Interviewer: What is the target, and where does the binder meet it?

Designer: It is a bacterial protein containing a colicin D immunity protein domain. The site is mostly helical, with hydrophobic side chains set among charged ones.

Interviewer: The target sequence is: MNLNEFKDCLAKIRENKENRAAQVQNFQNKIWNDEFDNMPENEKEILRTLAYDLDYYEPAQELRSEDPSYYGDERLVLEIEKVLSLL

The starting antibody Fv is: VH: QVQLQQSGAELVKPGASVKLSCKASGYDFTKSIIYWVKQRPGQGLEWIGEILPSEDITNFNEKFKSKATLTVDKSSSTAYMQLSSLTSEDSAVYYCTRMSNDDYWGQGTLVTVSA VL: DIQMTQSPASLSVSVGETVTITCRASENLGAFPAWYQQKQGKSPQLLVYATSKLADGVPSRFSGSGSGTQYSLKINSLQSEDFGSYYCQHISGEIMTFGGGTKLEIK

Modelled complex:
Amino acid sequence: MNLNEFKDCLAKIRENKENRAAQVQNFQNKIWNDEFDNMPENEKEILRTLAYDLDYYEPAQELRSEDPSYYGDERLVLEIEKVLSLL
Amino acid sequence: QVQLQQSGAELVKPGASVKLSCKASGYDFTKSIIYWVKQRPGQGLEWIGEILPSEDITNFNEKFKSKATLTVDKSSSTAYMQLSSLTSEDSAVYYCTRMSNDDYWGQGTLVTVSA
Amino acid sequence: DIQMTQSPASLSVSVGETVTITCRASENLGAFPAWYQQKQGKSPQLLVYATSKLADGVPSRFSGSGSGTQYSLKINSLQSEDFGSYYCQHISGEIMTFGGGTKLEIK
């Protein structure tokens, strides 16, 4: 995927409330499989940083329980907006 | 051109509240996070909180959760911060900013809390 | 929470010198750190974002670097307009944190 395709992927995660967990996993898999196409190293590192942080995304509040490291949809949207502002 | 125009200086008494404004122009206000930053005289920068106007999603520095309230008016492209129960510790310049790769800061609003 | 320790707190230097300002974090910040300049009585201005990218209009004598928990701002061949305060910053969905600042003064 090129940079614009990754930006579109992130925008869809931000906008589509229904399949976010699956879309987040799909995004992470593309990062872990090094599926970058003509991408500068700095942008790869921005996307990798996001992919690491998304390990703590858990949409089910009951599964977030007492660990404040895990976060839900509201923080996910903020994280994505902040990453998009850097790309 | 992008601008963040902040409201004028405030002189207020301890225990009062104040509502500061930050009017955005030159971009789609609903698409960017607005951040609020405090700077006491001769001191560093301190993050208060942030708001995403399209979703009304806020996030706060824990220190300011009970001090600050963030709101927006999308029709006027204006962000607001209300500071409550003011003390001398709240005397500072307050900035609004749209942090991004093309950085824009308001000019700052001086709040002075004086008996 | 993430703590950022910035050093030095102040420097007294001459025009034409090269300086390095360092920021250390309590945890890995990835590619997100930024650097701001603030001149007396003015709003902060972005110099560097995403660790090493220069903001528009910033002279090439400024450079950012780092990874993990340590980040640096380097200013080559200081000019008279470079004196002021400098802040490292990180930004995430949970927390924005500024370093304590570095005041750069003319010798």

How should I read the results?

Designer: Every structure and every effect on binding here is computed, not measured. HC and LC mark the binder's heavy and light chains, each numbered sequentially. Each variant is compared with the parent sequence, the best design up to that point.

Interviewer: What does HC I57W/HC S100K/LC Y49V do?

Designer: It gives a predicted loss, with no reliable pose. In the parent, HC I57 rests on target E74, V77 and L78, HC S100 grazes target S85, and LC Y49 lies against target L86. Tryptophan may be too bulky or valine too short, but the three effects cannot be separated.

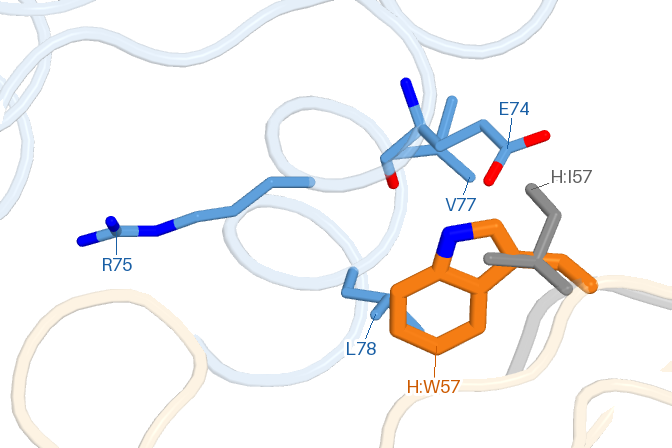
HC I57W, overlaid on the parent's pose near target E74, V77 and L78, with the old side chain gray, the new one orange and target residues blue. Here and below, any dashes link polar atoms that lie close in one sampled model; the description keeps to bonds found in a majority of the models.

Interviewer: And HC N101K, in CDR-H3?

Designer: That variant is predicted to bind more tightly. The backbone hydrogen bond to target S85 stays, while lysine adds packing against target L87 and a hydrogen bond to its backbone. HC S100 also settles against target S85. L87 ends the target chain, and a long, positive side chain plausibly suits that terminus. The mutation joins the parent sequence.

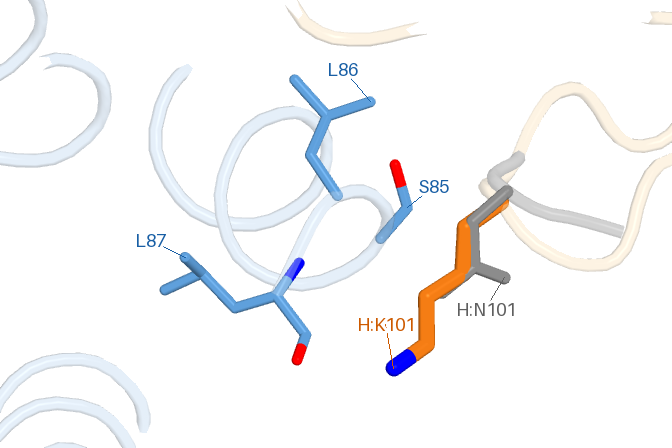
HC N101K beside target S85, L86 and L87.

Interviewer: What about LC F32P, in CDR-L1?

Designer: The predicted loss is large. Phenylalanine covers target T49, V83 and L86, whereas the proline variant has no dependable pose. Losing the aromatic ring probably leaves that largely nonpolar patch unfilled.

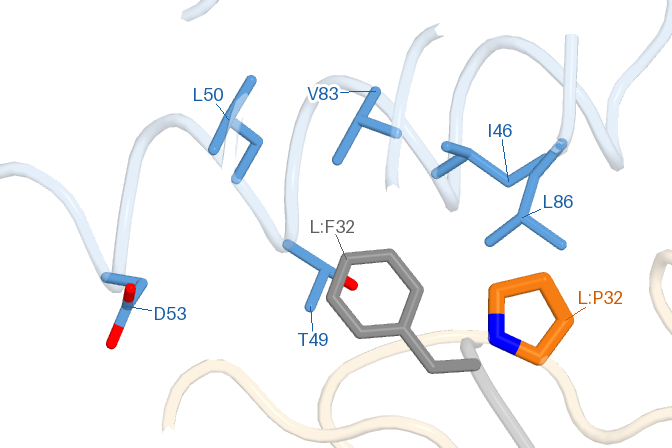
LC F32P with target T49, V83, L86 and their neighbours.

Interviewer: How does HC I57V fare, in CDR-H2?

Designer: It is predicted to bind more weakly. Valine keeps the contacts with target E74 and L78 but loses V77. Isoleucine's extra carbon seems to supply the reach needed to span all three.

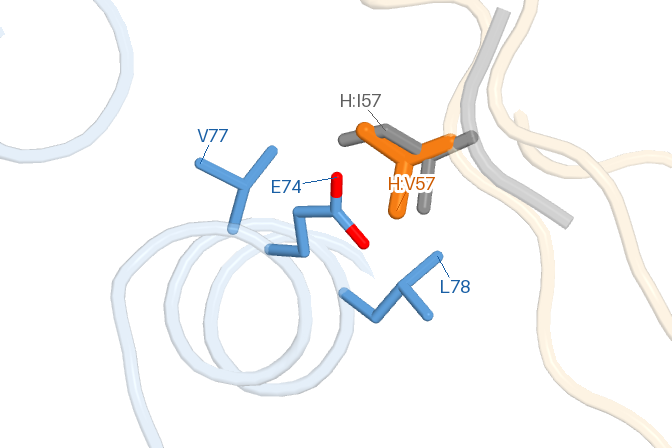
HC I57V against target E74, V77 and L78.

Interviewer: What happens with LC G30A?

Designer: There is a large predicted loss, and the pose becomes uncertain. This CDR-L1 glycine only brushes target T49, so its contacts do not explain the result. The loop may need a backbone shape that glycine adopts more easily than other residues.

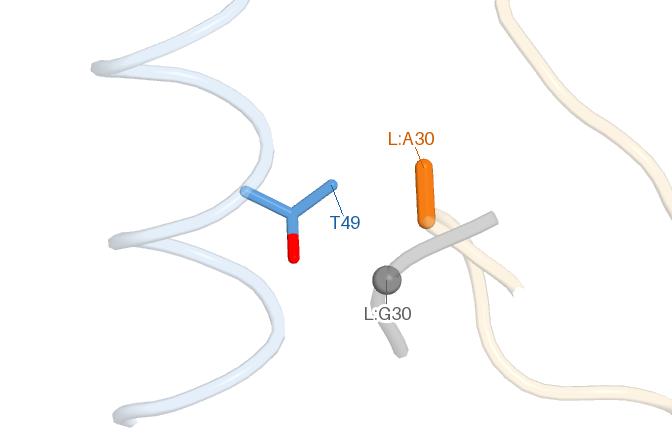
LC G30A near target T49.

Interviewer: And HC Y35Q?

Designer: Predicted binding is essentially unchanged, so the parent stays. Tyrosine leans on target K82, while glutamine makes no lasting contact. HC M99 and LC M96 move against that lysine, perhaps compensating. Meanwhile HC S100 loses target S85, and LC A31 loses its packing on target I46 and its hydrogen bond to T49.

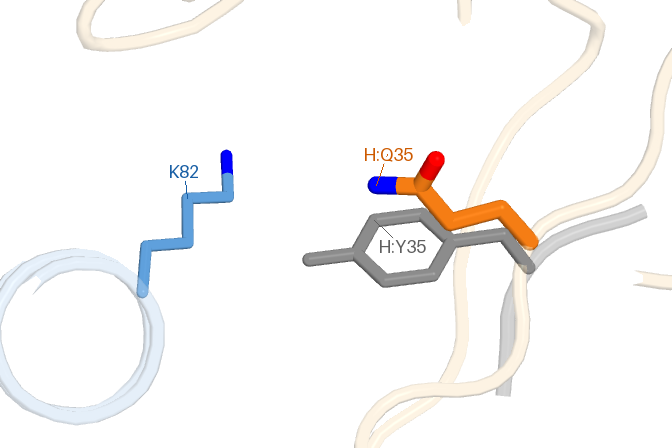
HC Y35Q beside target K82.

Interviewer: What does HC E55D change?

Designer: The prediction is level with the parent, and the mutation is not kept. The CDR-H2 glutamate skims target V77, and aspartate forms a salt bridge with target R14. An exposed charge pair may gain little over contact with water.

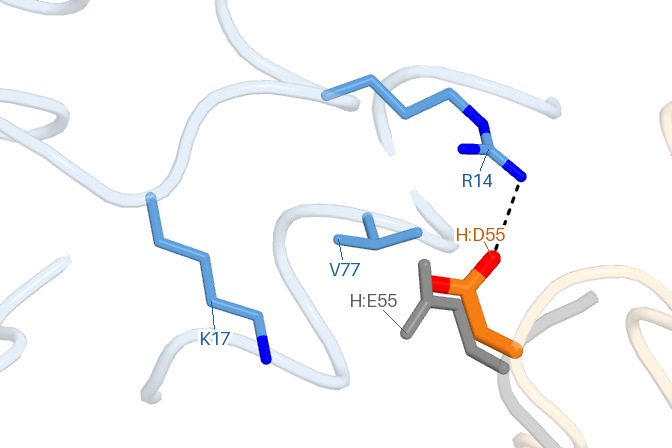
HC E55D with target R14, K17 and V77.

Interviewer: How about LC G30F?

Designer: This variant is predicted to bind more weakly. Where glycine just grazes target T49, phenylalanine reaches target Y52. However, LC A31 loses its packing on target E45 and I46, and HC Y35 loses target K82. Together with alanine, this suggests that a side chain here disturbs the loop, even when it finds a contact of its own.

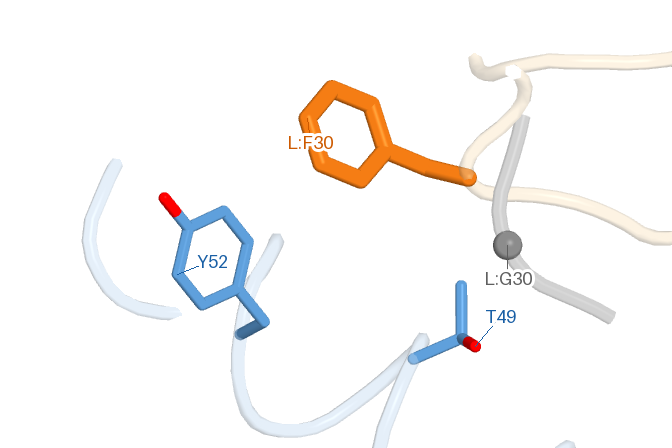
LC G30F near target T49 and Y52.

Interviewer: And its neighbour, LC L29T?

Designer: A large loss is predicted, with no trustworthy pose. Leucine hardly meets target T49, so direct contact is an unlikely explanation. It may instead support CDR-L1 from within, which a smaller, polar threonine would do poorly.

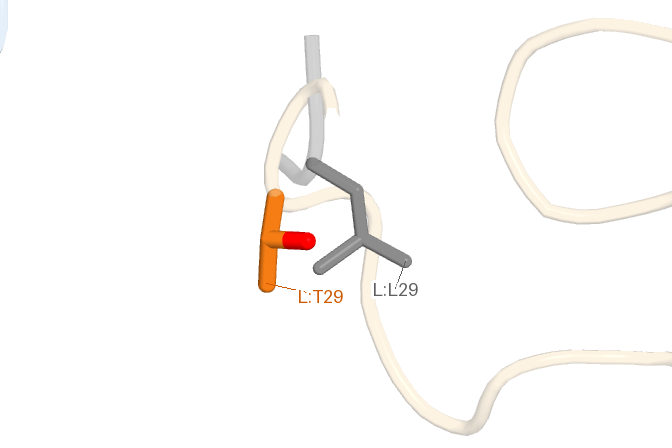
LC L29T, with no target residue close enough to draw.

Interviewer: What does LC F32D do?

Designer: It is predicted to bind far more weakly. The ring's contacts with target T49, V83 and L86 give way to an unresolved pose. Burying a charge there is likely to be costly, but proline also fares badly, so the common cause is probably the missing large hydrophobic side chain.

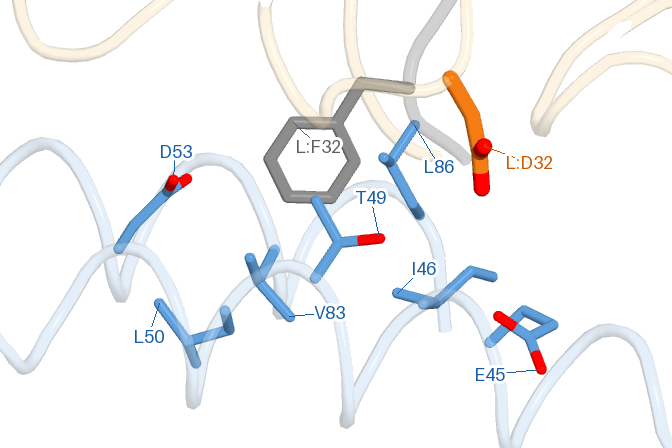
LC F32D overlaid on the parent's pose, among target residues including T49, V83 and L86.

Interviewer: What about HC I57H?

Designer: That brings a large predicted loss and no settled pose. Histidine's flat, polar ring seems a poor substitute for isoleucine against target E74, V77 and L78. Taken with valine, it suggests that this spot needs both aliphatic character and sufficient length.

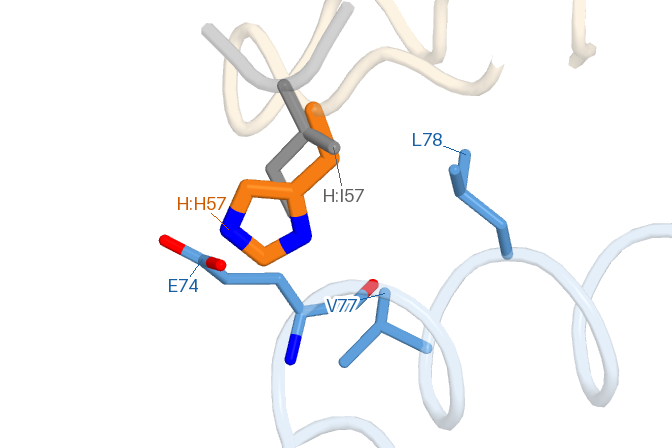
HC I57H by target E74, V77 and L78.

Interviewer: And HC L52T?

Designer: Predicted binding falls sharply, and the pose is unreliable. In this parent, leucine sits only at the fringe of target V77 and L78, too lightly to account for that. It may help shape CDR-H2 or shield the neighbouring hydrophobic contacts.

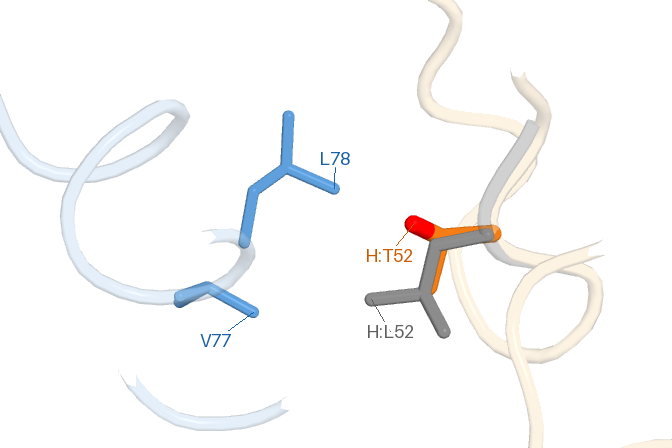
HC L52T overlaid on the parent's pose near target V77 and L78.

Interviewer: How does LC K53T compare, in CDR-L2?

Designer: It is about neutral in the prediction, and the parent stands. Lysine lies on target N42 and forms a salt bridge with E43, while threonine merely grazes N42. LC Y49 also loses target L86, and LC A50 its hydrogen bond to target N42. This edge of the interface apparently contributes little.

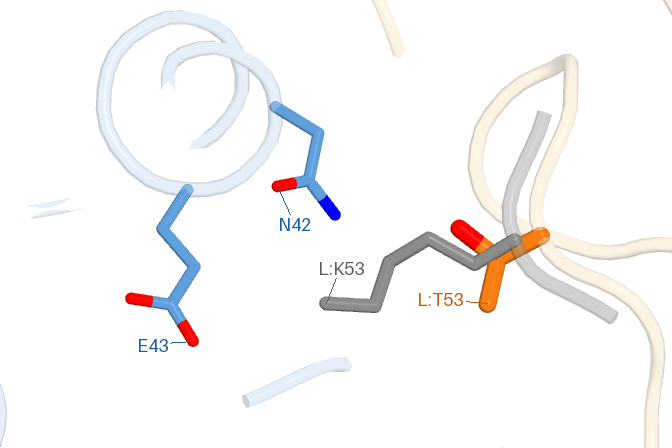
LC K53T beside target N42 and E43.

Interviewer: What happens with LC G93D, in CDR-L3?

Designer: The variant is predicted to bind much more weakly and has no credible pose. Glycine's backbone hydrogen-bonds to target E79. Aspartate would put bulk and negative charge beside that acid, so crowding and repulsion are both plausible.

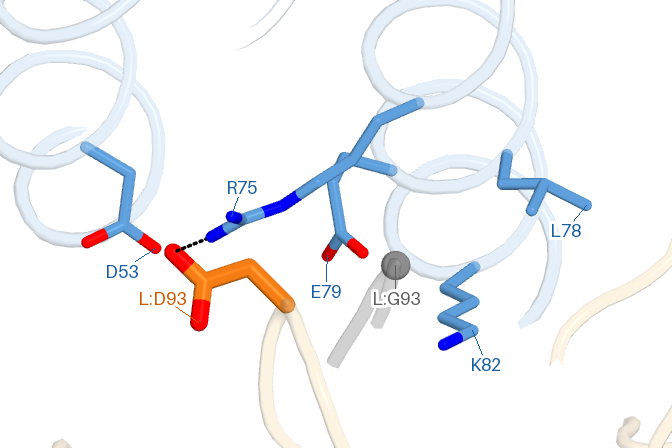
LC G93D with target R75, E79, K82 and nearby residues.

Interviewer: And HC I33T, in CDR-H1?

Designer: It shows a large predicted loss, leaving the pose in doubt. Isoleucine nestles against target L78, E81 and K82. Even charged residues have nonpolar stems to pack against, and threonine is probably too short and polar to cover them.

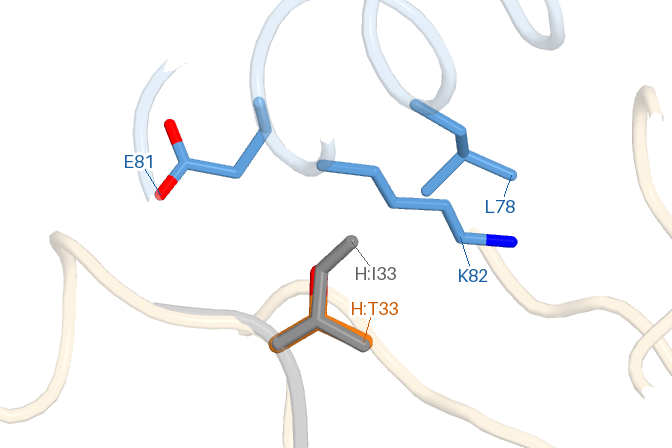
HC I33T overlaid on the parent's pose at target L78, E81 and K82.

Interviewer: What does HC K31D do?

Designer: It gives a predicted gain and enters the parent sequence. Both lysine and aspartate only skirt target E81, so the contacts offer no explanation. Reversing the charge might improve longer-range electrostatics, perhaps with target R14.

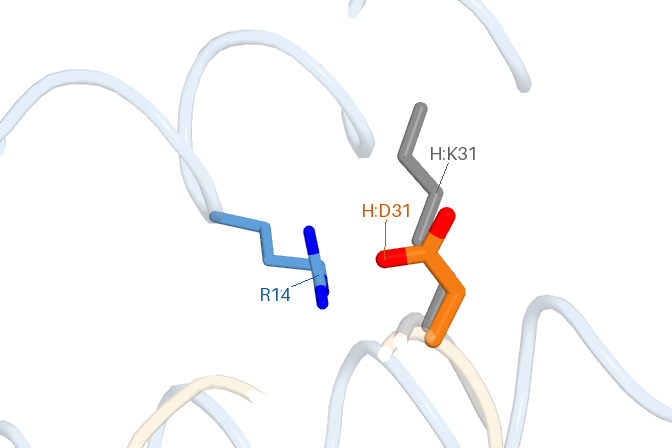
HC K31D with target R14.

Interviewer: How about LC I91N?

Designer: Tighter binding is predicted, so this becomes the parent sequence. Isoleucine simply packs against target K82, while asparagine keeps that packing and adds a hydrogen bond. Giving a partly enclosed lysine a polar partner seems to outweigh LC F32 losing target L86.

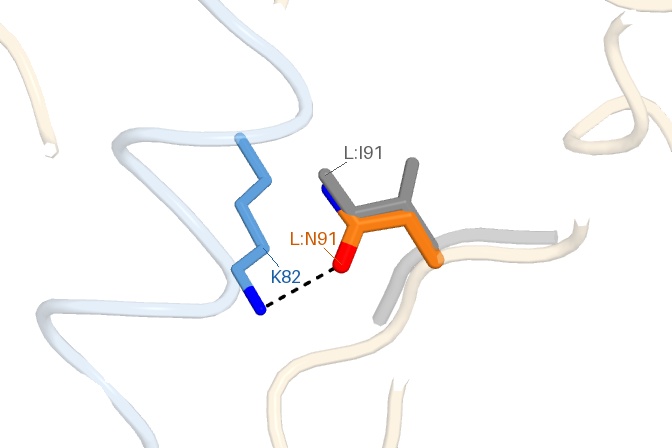
LC I91N beside target K82.

Interviewer: And HC S32H/LC A31P/LC I95S?

Designer: Together they yield a predicted gain and are carried forward. LC A31 packs against target E45 and I46 and hydrogen-bonds to T49 through its backbone. Proline gives up that bond but packs against all three. LC F32 gains target I46 and recovers L86, while LC A50 loses I46. HC position 32 goes from grazing target E81 to no stable contact, and LC position 95 has none before or after. Proline may stiffen CDR-L1 helpfully, but no variant isolates its effect.

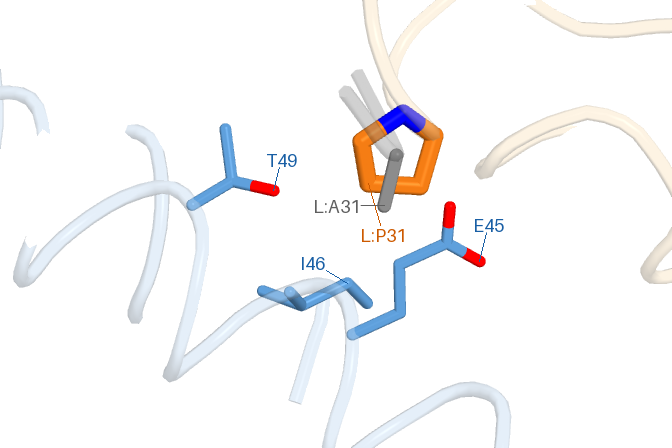
LC A31P against target E45, I46 and T49.

Interviewer: Which design comes out best overall?

Designer: The one combining HC K31D/S32H/N101K with LC A31P/I91N/I95S. It is predicted to bind far more tightly than the start, with a confident modelled interface.

Its sequence is: VH: QVQLQQSGAELVKPGASVKLSCKASGYDFTDHIIYWVKQRPGQGLEWIGEILPSEDITNFNEKFKSKATLTVDKSSSTAYMQLSSLTSEDSAVYYCTRMSKDDYWGQGTLVTVSA VL: DIQMTQSPASLSVSVGETVTITCRASENLGPFPAWYQQKQGKSPQLLVYATSKLADGVPSRFSGSGSGTQYSLKINSLQSEDFGSYYCQHNSGESMTFGGGTKLEIK

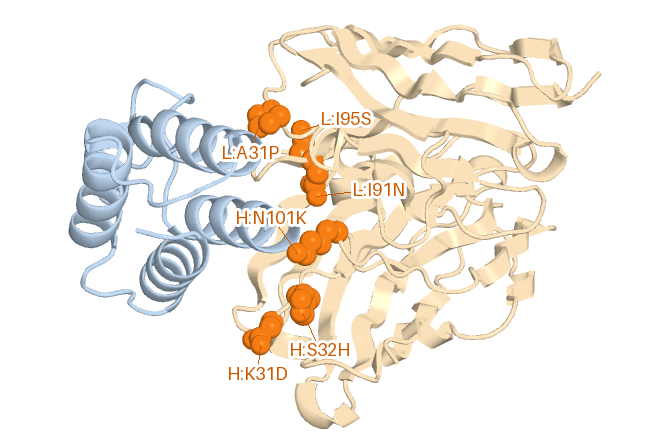
The final complex, with the target pale blue, the binder pale orange and side chains that differ from the start as orange spheres.

Interviewer: So what does this target want from a binder?

Designer: The predictions favor hydrophobic cover on two patches. One takes an aromatic ring, LC F32, over target I46, T49, V83 and L86, with LC P31 alongside. The other takes isoleucines at HC 33 and HC 57 around target L78.

Between them, target K82 is met by polar partners: a salt bridge from HC E50 and hydrogen bonds from LC N91 and the LC S92 backbone. The predictions also favor a long, positive residue at HC 101 reaching target L87, and aspartate over lysine at HC 31. The rim salt bridges from LC 53 and HC 55 appear to matter less.

They argue against shrinking the hydrophobic anchors or making them polar, adding a side chain at LC G30, and placing an acid at LC G93. They also favor keeping leucine at LC 29 and HC 52, however little those residues touch the target.